Substitutions in a nanobody directed at a BrnT family toxin

The target was a bacterial BrnT family toxin: MTPLQLRFVDNAFKHGVTEDEIWEVFLNRNLSCVIVLYRKSGAEKIYNALGASEAGRYLVIGFVKETERTYRVIHANDMKDFERKRFKKLRHKK

The starting nanobody (the binder), numbered sequentially like the target, was: QVQLVESGGGLVQAGGSLRLSCAASGSISSIYVWGWYRQAPGKQRELVAAINSEGWIYYADSVKGRFTLSRDNAKNTVYLQMNSLKPEDTAVYYCNVRTRRAYWGQGTQVTVSS

Predicted structure:
């Protein structure tokens, strides 16, 4: 079994989101997490993972796919109000 | 509906081992994430270890190398093997599984004496 690896840049935690909370979002990736393309900067694609922690904290986690099994997390924030509404709608679709 | 039955907790001396078990029953075919959380008195509940159906596995830094999460899909059971136990591991341990919603075990006490 080859595990997913998350790598964290130094600033990934500056908004008070913990590593545990980020992992909780990614562990639920195919069930209740929504991943969208956020930005392209040249050839680099930045994705947002939208999900909730176990405690119900709604999070937006920015990351780059380095490989199929390694994601580099670049930031994590609480969702804004409109992101929470969008997330709840999209989560029901899954 | 999913029911969870936890077992294997107890009192153990530092350096000892325990194996926690969590057996799931009911509507179990849709379980996507299996995990263990723990909560010590006066502290927030923390994620200890979890595995999802894609084989993504997480261990908290405080338990890496000492705890091993395993899953027996035929028995719908997840295990937490806890070796080299420390007094800091003293907590109530909760099994958690996720389908479209979360399900929690009743909790099992682990007490590690020095």
């Amino acid at each position: 079994m080859t595990p997913l690896q998350l790598r964290f840049v130094d600033n990934a935690f500056k908004h008070g989101v913990t590593e545990d909370e980020i992992w909780e979002v990614f562990l639920n990736r195919n069930l209740s997490c929504v991943i969208v393309l956020y930005r392209k900067s040249g050839a680099e694609k930045i994705y947002n993972a939208l999900g909730a922690s176990e405690a119900g904290r709604y999070l937006v986690i920015g990351f780059v796919k380095e490989t199929e099994r390694t994601y580099r997390v670049i930031h994590a924030n609480d969702m804004k109000d409109f992101e929470r509404k969008r997330f709840k709608k999209l989560r029901h679709k899954k | 509906q999913v029911q969870l039955v936890e077992s294997g907790g107890g009192l153990v001396q530092a350096g000892g081992s325990l194996r926690l078990s969590c057996a799931a029953s009911g509507s179990i075919s849709s379980i996507y994430v299996w995990g263990w959380y723990r909560q010590a008195p006066g502290k927030q509940r923390e994620l200890v270890a979890a595995i999802n159906s894609e084989g993504w596995i997480y261990y908290a830094d405080s338990v890496k190398g000492r705890f091993t999460l395993s899953r027996d899909n035929a028995k719908n059971t997840v295990y937490l093997q806890m070796n080299s136990l420390k007094p800091e591991d003293t907590a109530v341990y909760y099994c958690n599984v996720r389908t479209r919603r979360a399900y929690w075990g009743q909790g099992t006490q682990v007490t590690v004496s020095s």

All structures and effects here were computed, with each outcome drawn from a comparison of predicted complexes rather than from measurement.

1. The first variant introduced R98K and A102S into CDR3. The binder's Arg98 had only grazed the target's Asn28, Leu31 and Glu54, and Ala102 had no steady contact. Predicted binding was stronger, and this variant became the incumbent, the best design so far. Lys98 formed a salt bridge and Ser102 a hydrogen bond with target Glu54, while framework Arg45 lost its salt bridge to that residue. A positive charge and a hydroxyl both suit a carboxylate, though their contributions could not be separated.

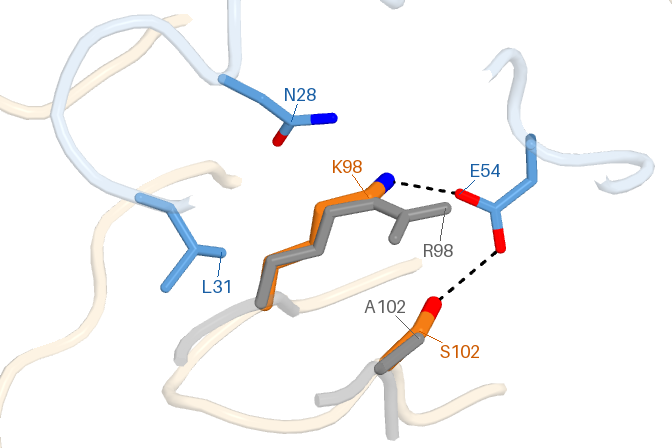
R98K and A102S are shown near target Asn28, Leu31 and Glu54, with old side chains gray, new ones orange and target residues blue. Here and below, any dashes link polar atoms that lie close in one sampled model; only those that persist from model to model count as bonds in the text.

2. N52M was combined with K98H and S102H. In CDR2, Asn52 had packed against target Leu27 and hydrogen-bonded to its backbone, while Lys98 and Ser102 engaged target Glu54. The set was predicted to be very harmful, and no reliable complex emerged. Methionine lacks asparagine's hydrogen-bonding amide and histidine is mostly uncharged, so polar interactions may have failed at both sites.

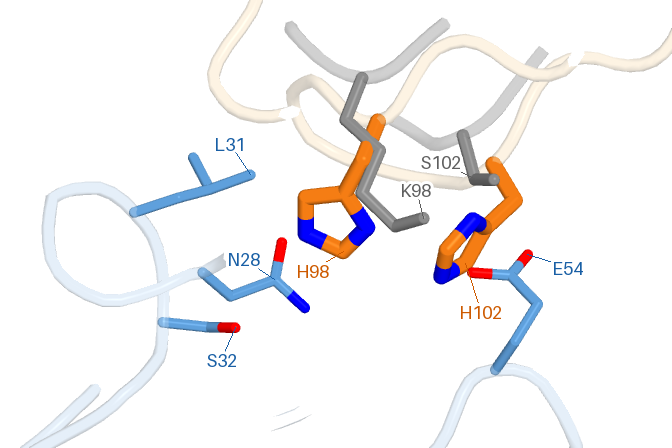
K98H and S102H are overlaid on the incumbent's pose near target Asn28, Leu31, Ser32 and Glu54.

3. N52I and Y58V replaced the binder's asparagine at target Leu27 and a CDR2 tyrosine that hydrogen-bonded to target Asp20 and lay against Trp23. Predicted binding was far weaker, with the nanobody's position left uncertain. Neither branched hydrocarbon can donate a hydrogen bond, and valine probably offered too little surface to the target's tryptophan.

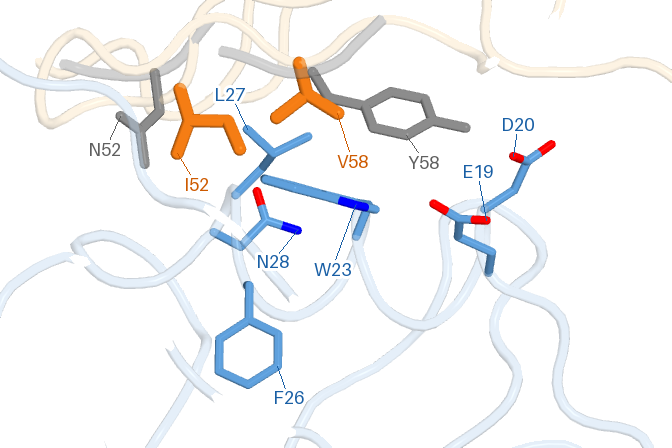
Y58V and N52I are overlaid on the incumbent's pose near target Asp20, Trp23 and Leu27.

4. Next came V33L, K98L and S102Q. Val33, in CDR1, had rested on target Leu27, and the two CDR3 residues bonded with target Glu54. Together the substitutions were predicted to be severely harmful. No dependable pose was found, but leucine at 98 could not have kept the salt bridge, and the larger residue at 33 may have crowded Leu27.

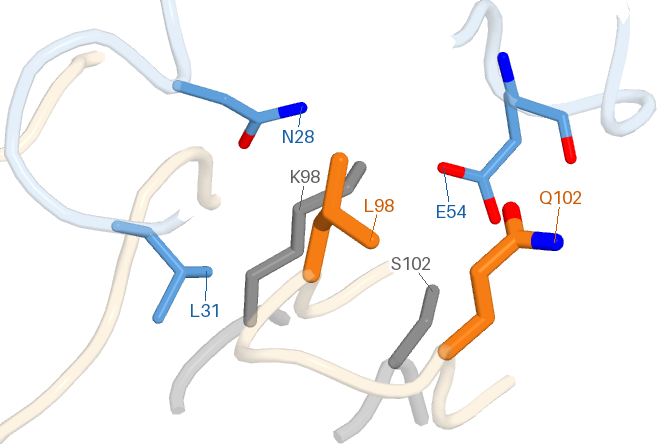
K98L and S102Q are overlaid on the incumbent's pose near target Asn28, Leu31 and Glu54.

5. Y32F and G55Y altered CDR1 and CDR2, where Tyr32 had packed against the target's Asn30 and Leu31 and Gly55 had brushed its Met1 and Pro3. Predicted binding was weaker. Phe32 kept the same partners, Tyr55 still made only glancing contact, and the binder's Ser53 gained a hydrogen bond to target Asn30. These contacts did not explain the decline.

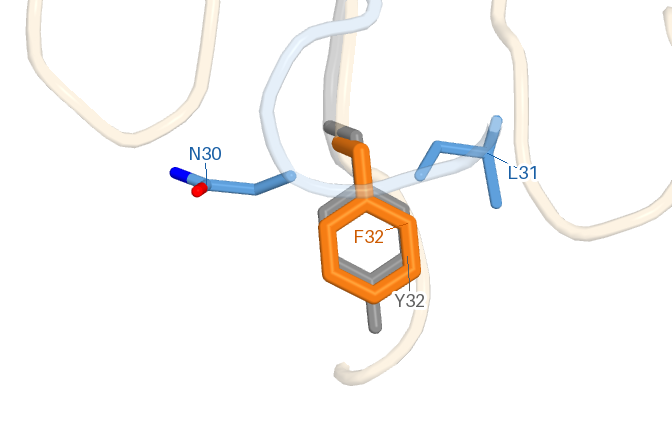
Y32F is shown beside target Asn30 and Leu31.

6. N52R, E54Q and Y58F all fell in CDR2. Asn52 had hydrogen-bonded to the backbone of target Leu27, the binder's own Glu54 to target Asn30, and Tyr58 to target Asp20. This combination was predicted to be highly harmful and gave no credible binding geometry. Arginine may have been too long for the space beside Leu27, and the other substitutions removed a negative charge and a hydroxyl.

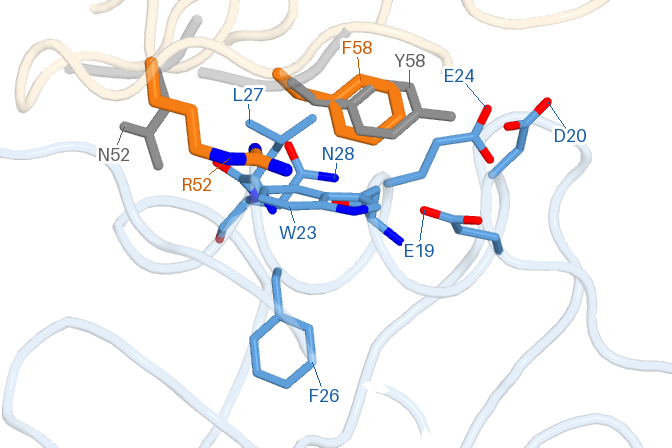
N52R and Y58F are overlaid on the incumbent's pose near target Asp20, Trp23 and Leu27.

7. V33L, E54F and S102Y enlarged the binder's valine against target Leu27, its glutamate bonded to target Asn30, and its serine bonded to target Glu54. The result was much weaker predicted binding, without a settled pose. A phenyl ring at binder position 54 was plausibly a poor match for the polar Arg29 and Asn30 of the target, although added bulk elsewhere could also have mattered.

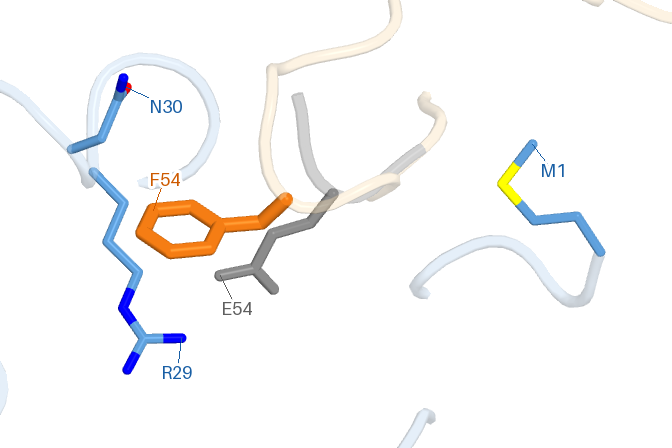
Binder E54F is shown near target Met1, Arg29 and Asn30.

8. This variant carried A50P, E54I and R100N. The binder's Ala50 and Arg100 had lightly touched target Leu27 and Leu31, respectively, and its Glu54 hydrogen-bonded to target Asn30. Predicted binding was far weaker, and the complex could not be modelled with confidence. Isoleucine cannot accept that hydrogen bond, and proline, lacking a backbone NH, may have disturbed the strand leading into CDR2.

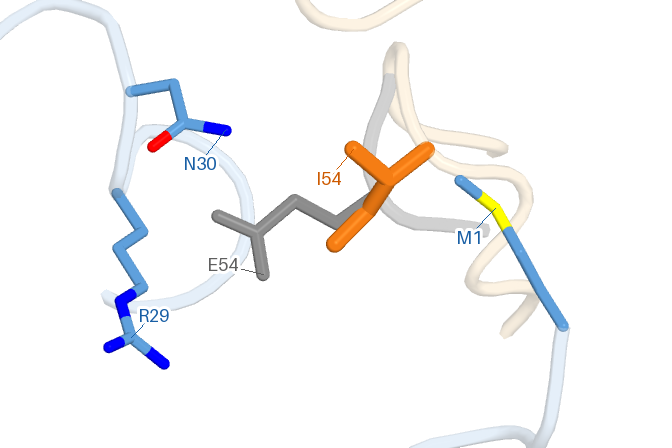
Binder E54I is overlaid on the incumbent's pose near target Met1, Arg29 and Asn30.

9. N96G and S102G removed two CDR3 side chains near target Glu54, which Asn96 had skimmed and Ser102 had hydrogen-bonded. The pair was predicted to be very harmful, leaving no trustworthy pose. Beyond the missing hydroxyl, the glycines may have loosened the loop that presented Lys98.

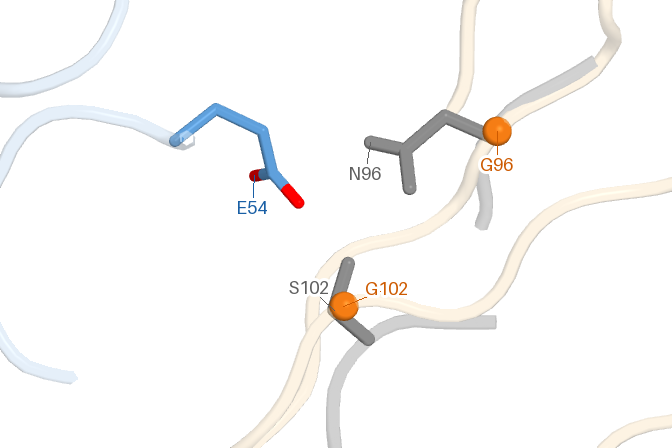
S102G and N96G are overlaid on the incumbent's pose near target Glu54.

10. W56F was tried alone. This CDR2 tryptophan had packed against the target's Leu4, Phe26 and Arg29. Predicted binding became far weaker, and the nanobody had no well-defined placement. The loss belonged to this single substitution, suggesting that aromatic character was not enough and that the broad indole was needed to span those residues.

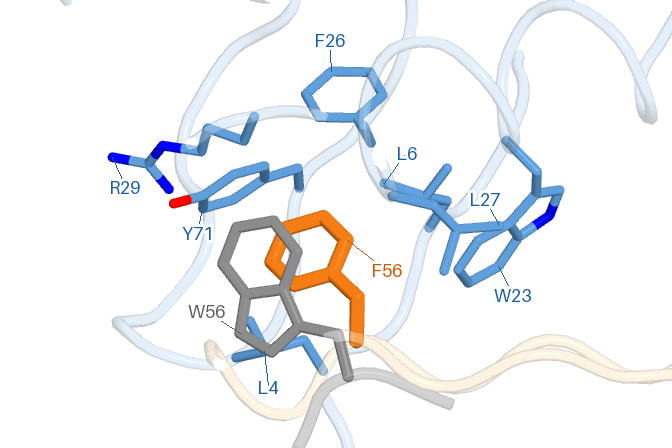
W56F is shown among target residues including Leu4, Trp23, Phe26 and Arg29.

11. E54W, G55W and T99W put tryptophans into both CDR2 and CDR3. The binder's Glu54 had bonded to target Asn30, Gly55 had grazed target Met1 and Pro3, and Thr99 had grazed target Leu31. The trio was predicted to be severely harmful. With no reliable pose the cause remained uncertain, but so much bulk may have been hard to fit, and the carboxylate was gone.

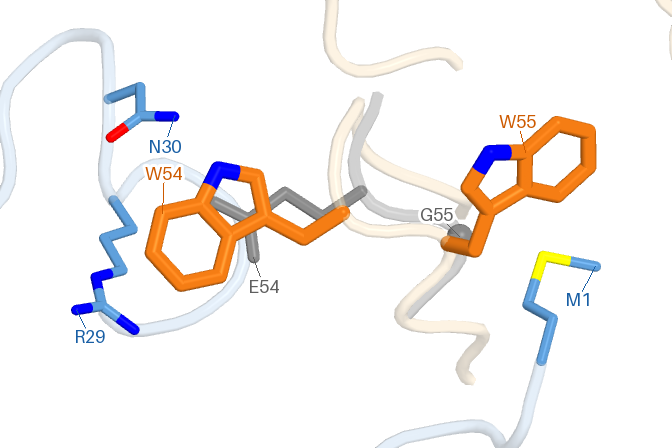
Binder E54W and G55W are shown near target Met1, Arg29 and Asn30.

12. E54M and K98I replaced the binder's glutamate at target Asn30 and its lysine paired with target Glu54. Much weaker predicted binding followed, with no convincing complex. Both replacements are nonpolar and would probably have left polar target groups without partners.

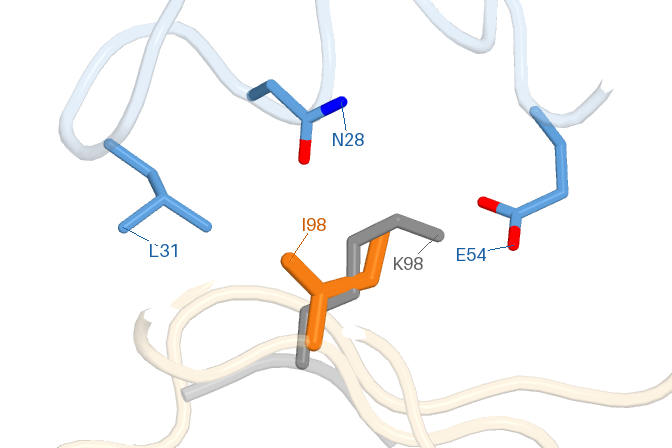
K98I is overlaid on the incumbent's pose near target Asn28, Leu31 and Glu54.

13. N52W, I57M and Y58G reworked CDR2. Asn52 had held target Leu27, Ile57 had lightly met target Pro3 and Trp23, and Tyr58 had engaged target Asp20 and Trp23. These substitutions were predicted to be highly harmful, and the binding mode was unresolved. Tryptophan may have overfilled the space at 52, while glycine left no side chain to cover the target's Trp23.

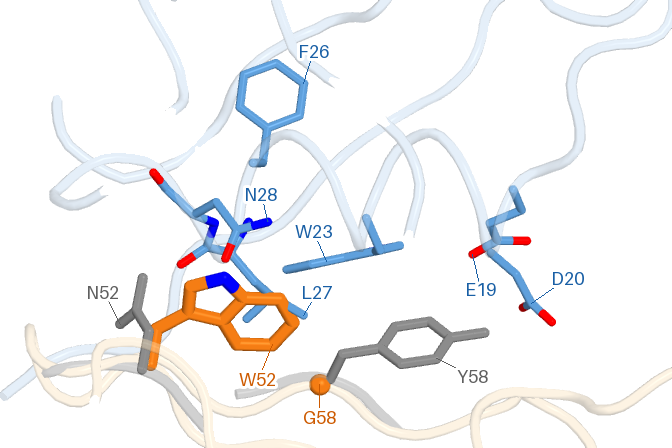
N52W and Y58G are overlaid on the incumbent's pose near target Asp20, Trp23 and Leu27.

14. G55L, on its own, added a side chain where the binder's glycine had just reached target Met1 and Pro3. Predicted binding was weaker. Leu55 packed against Met1, and the binder's Ser53 again gained a hydrogen bond to target Asn30, so added contact brought no benefit. Glycine allows backbone angles that other residues resist, and this CDR2 turn may have relied on them.

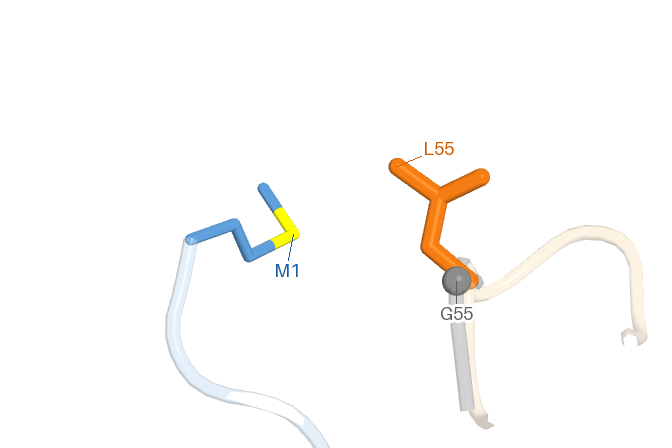
G55L is shown beside target Met1.

15. I31N and W34R, in CDR1, were combined with G55V. Neither Ile31 nor Trp34 had steady target contact, and Gly55 had brushed target Met1 and Pro3. The set was predicted to be helpful and became the incumbent. Asn31 packed against target Asn30 and Leu31, which the binder's Tyr32 largely released. Val55 packed on target Met1, while Arg34 made no steady contact. The binder's Val33 gained packing on target Asn28 and its Leu47 on target Glu24, but Ser102 lost its hydrogen bond to target Glu54. A reseating of CDR1 may have accounted for the gain, though no single substitution could be credited.

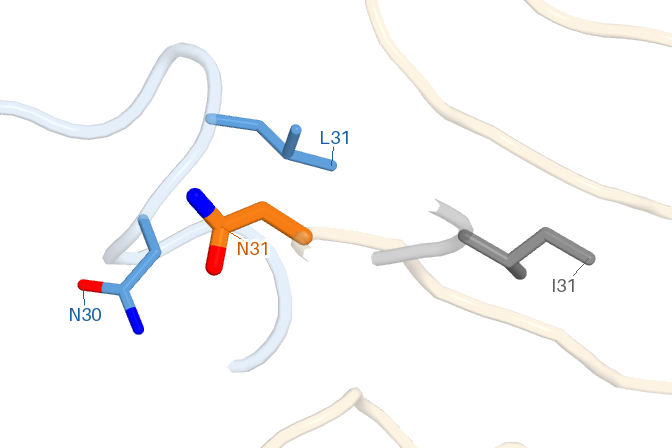
I31N is shown near target Asn30 and Leu31, with the earlier binder overlaid on the new pose.

16. V55G restored glycine where the binder's valine had packed against target Met1. Predicted binding was stronger, making this the incumbent, with Asn31 and Arg34 retained. Gly55 once more only grazed target Met1 and Pro3. Valine had therefore been a cost, and the previous gain lay with the CDR1 pair. As with leucine and tyrosine here, backbone strain was a plausible explanation.

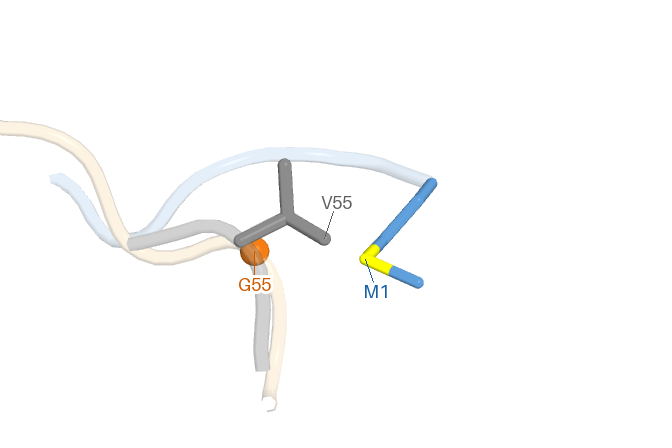
V55G is shown beside target Met1.

17. Y32F was paired with Y58I. In the incumbent, Tyr32 made only faint contact with target Leu31, while Tyr58 packed against target Glu19, Asp20 and Trp23. The pair was predicted to be very harmful. Phe32 remained peripheral, and Ile58 packed on Trp23 and Leu27 instead of reaching the acidic residues. The binder also lost Asn31's packing on target Asn30, Val33's on target Asn28, and framework Tyr37's hydrogen bond to target Glu24. Losing the tyrosine ring at 58 may have shifted the whole interface, although Y32F could have contributed.

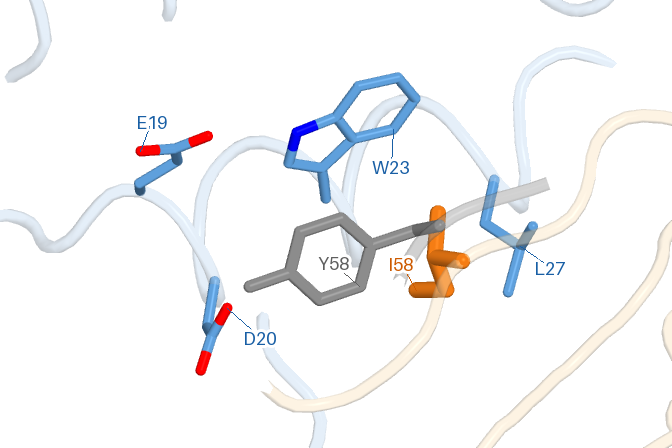
Y58I is shown near target Glu19, Asp20, Trp23 and Leu27.

18. Y58W and S102N replaced the binder's tyrosine on target Glu19, Asp20 and Trp23, and a serine now only skimming target Glu54. Predicted binding was far weaker. Trp58 packed against Asp20, Trp23 and Leu27, and Asn102 had no steady contact. The binder's Tyr37 switched its hydrogen bond from target Glu24 to target Glu54, Asn52 stopped packing on target Leu27, and Trp104 stopped packing on target Glu54. The wider ring may have displaced the nanobody, but it was not tested apart from S102N.

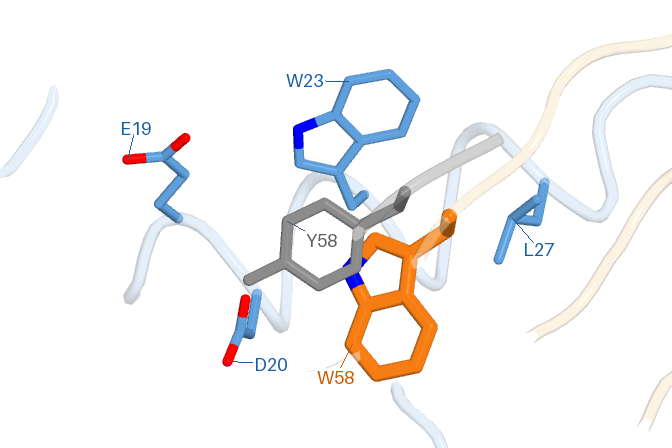
Y58W is shown near target Glu19, Asp20, Trp23 and Leu27.

The best design was variant 16, which carried I31N, W34R, R98K and A102S and had a confidently modelled interface and far stronger predicted binding than the start: QVQLVESGGGLVQAGGSLRLSCAASGSISSNYVRGWYRQAPGKQRELVAAINSEGWIYYADSVKGRFTLSRDNAKNTVYLQMNSLKPEDTAVYYCNVKTRRSYWGQGTQVTVSS

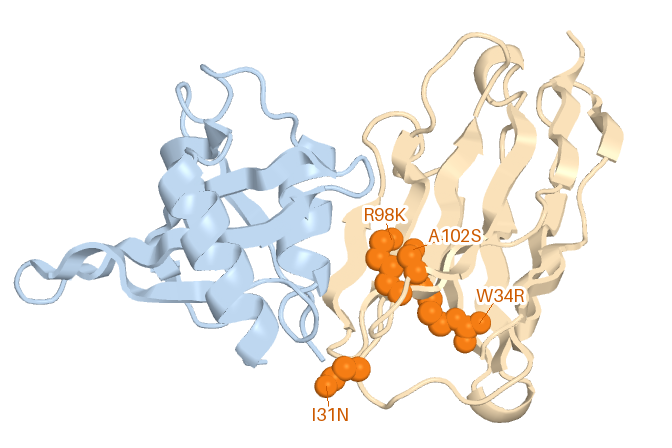
The final complex is shown with the target pale blue, the binder pale orange and the side chains that differ from the start as orange spheres.

Against this target, the predictions favored a largely unchanged CDR2. The clearest requirement was a large indole at binder position 56, covering target Leu4, Phe26 and Arg29. They also favored a compact amide at 52 for the backbone of target Leu27, a glutamate at 54 for target Arg29 and Asn30, and a tyrosine at 58 along target Glu19, Asp20 and Trp23, although those positions were only changed in combinations. Glycine was preferred at 55, where leucine and valine added packing yet weakened predicted binding.

Elsewhere, the predictions favored a lysine at binder position 98 to pair with target Glu54, introduced alongside a serine at 102 whose hydrogen bond did not persist. In CDR1 they favored Asn31 and Arg34 together, with Asn31 against target Asn30 and Val33 against target Leu27 and Asn28. Framework Tyr37 and Trp104 completed the surface around target Glu24 and Glu54, while the binder's Asp61 remained an untested like charge near target Glu19. The predictions argued against shrinking Trp56, adding a side chain at 55, or trading the binder's polar contacts for hydrophobic bulk.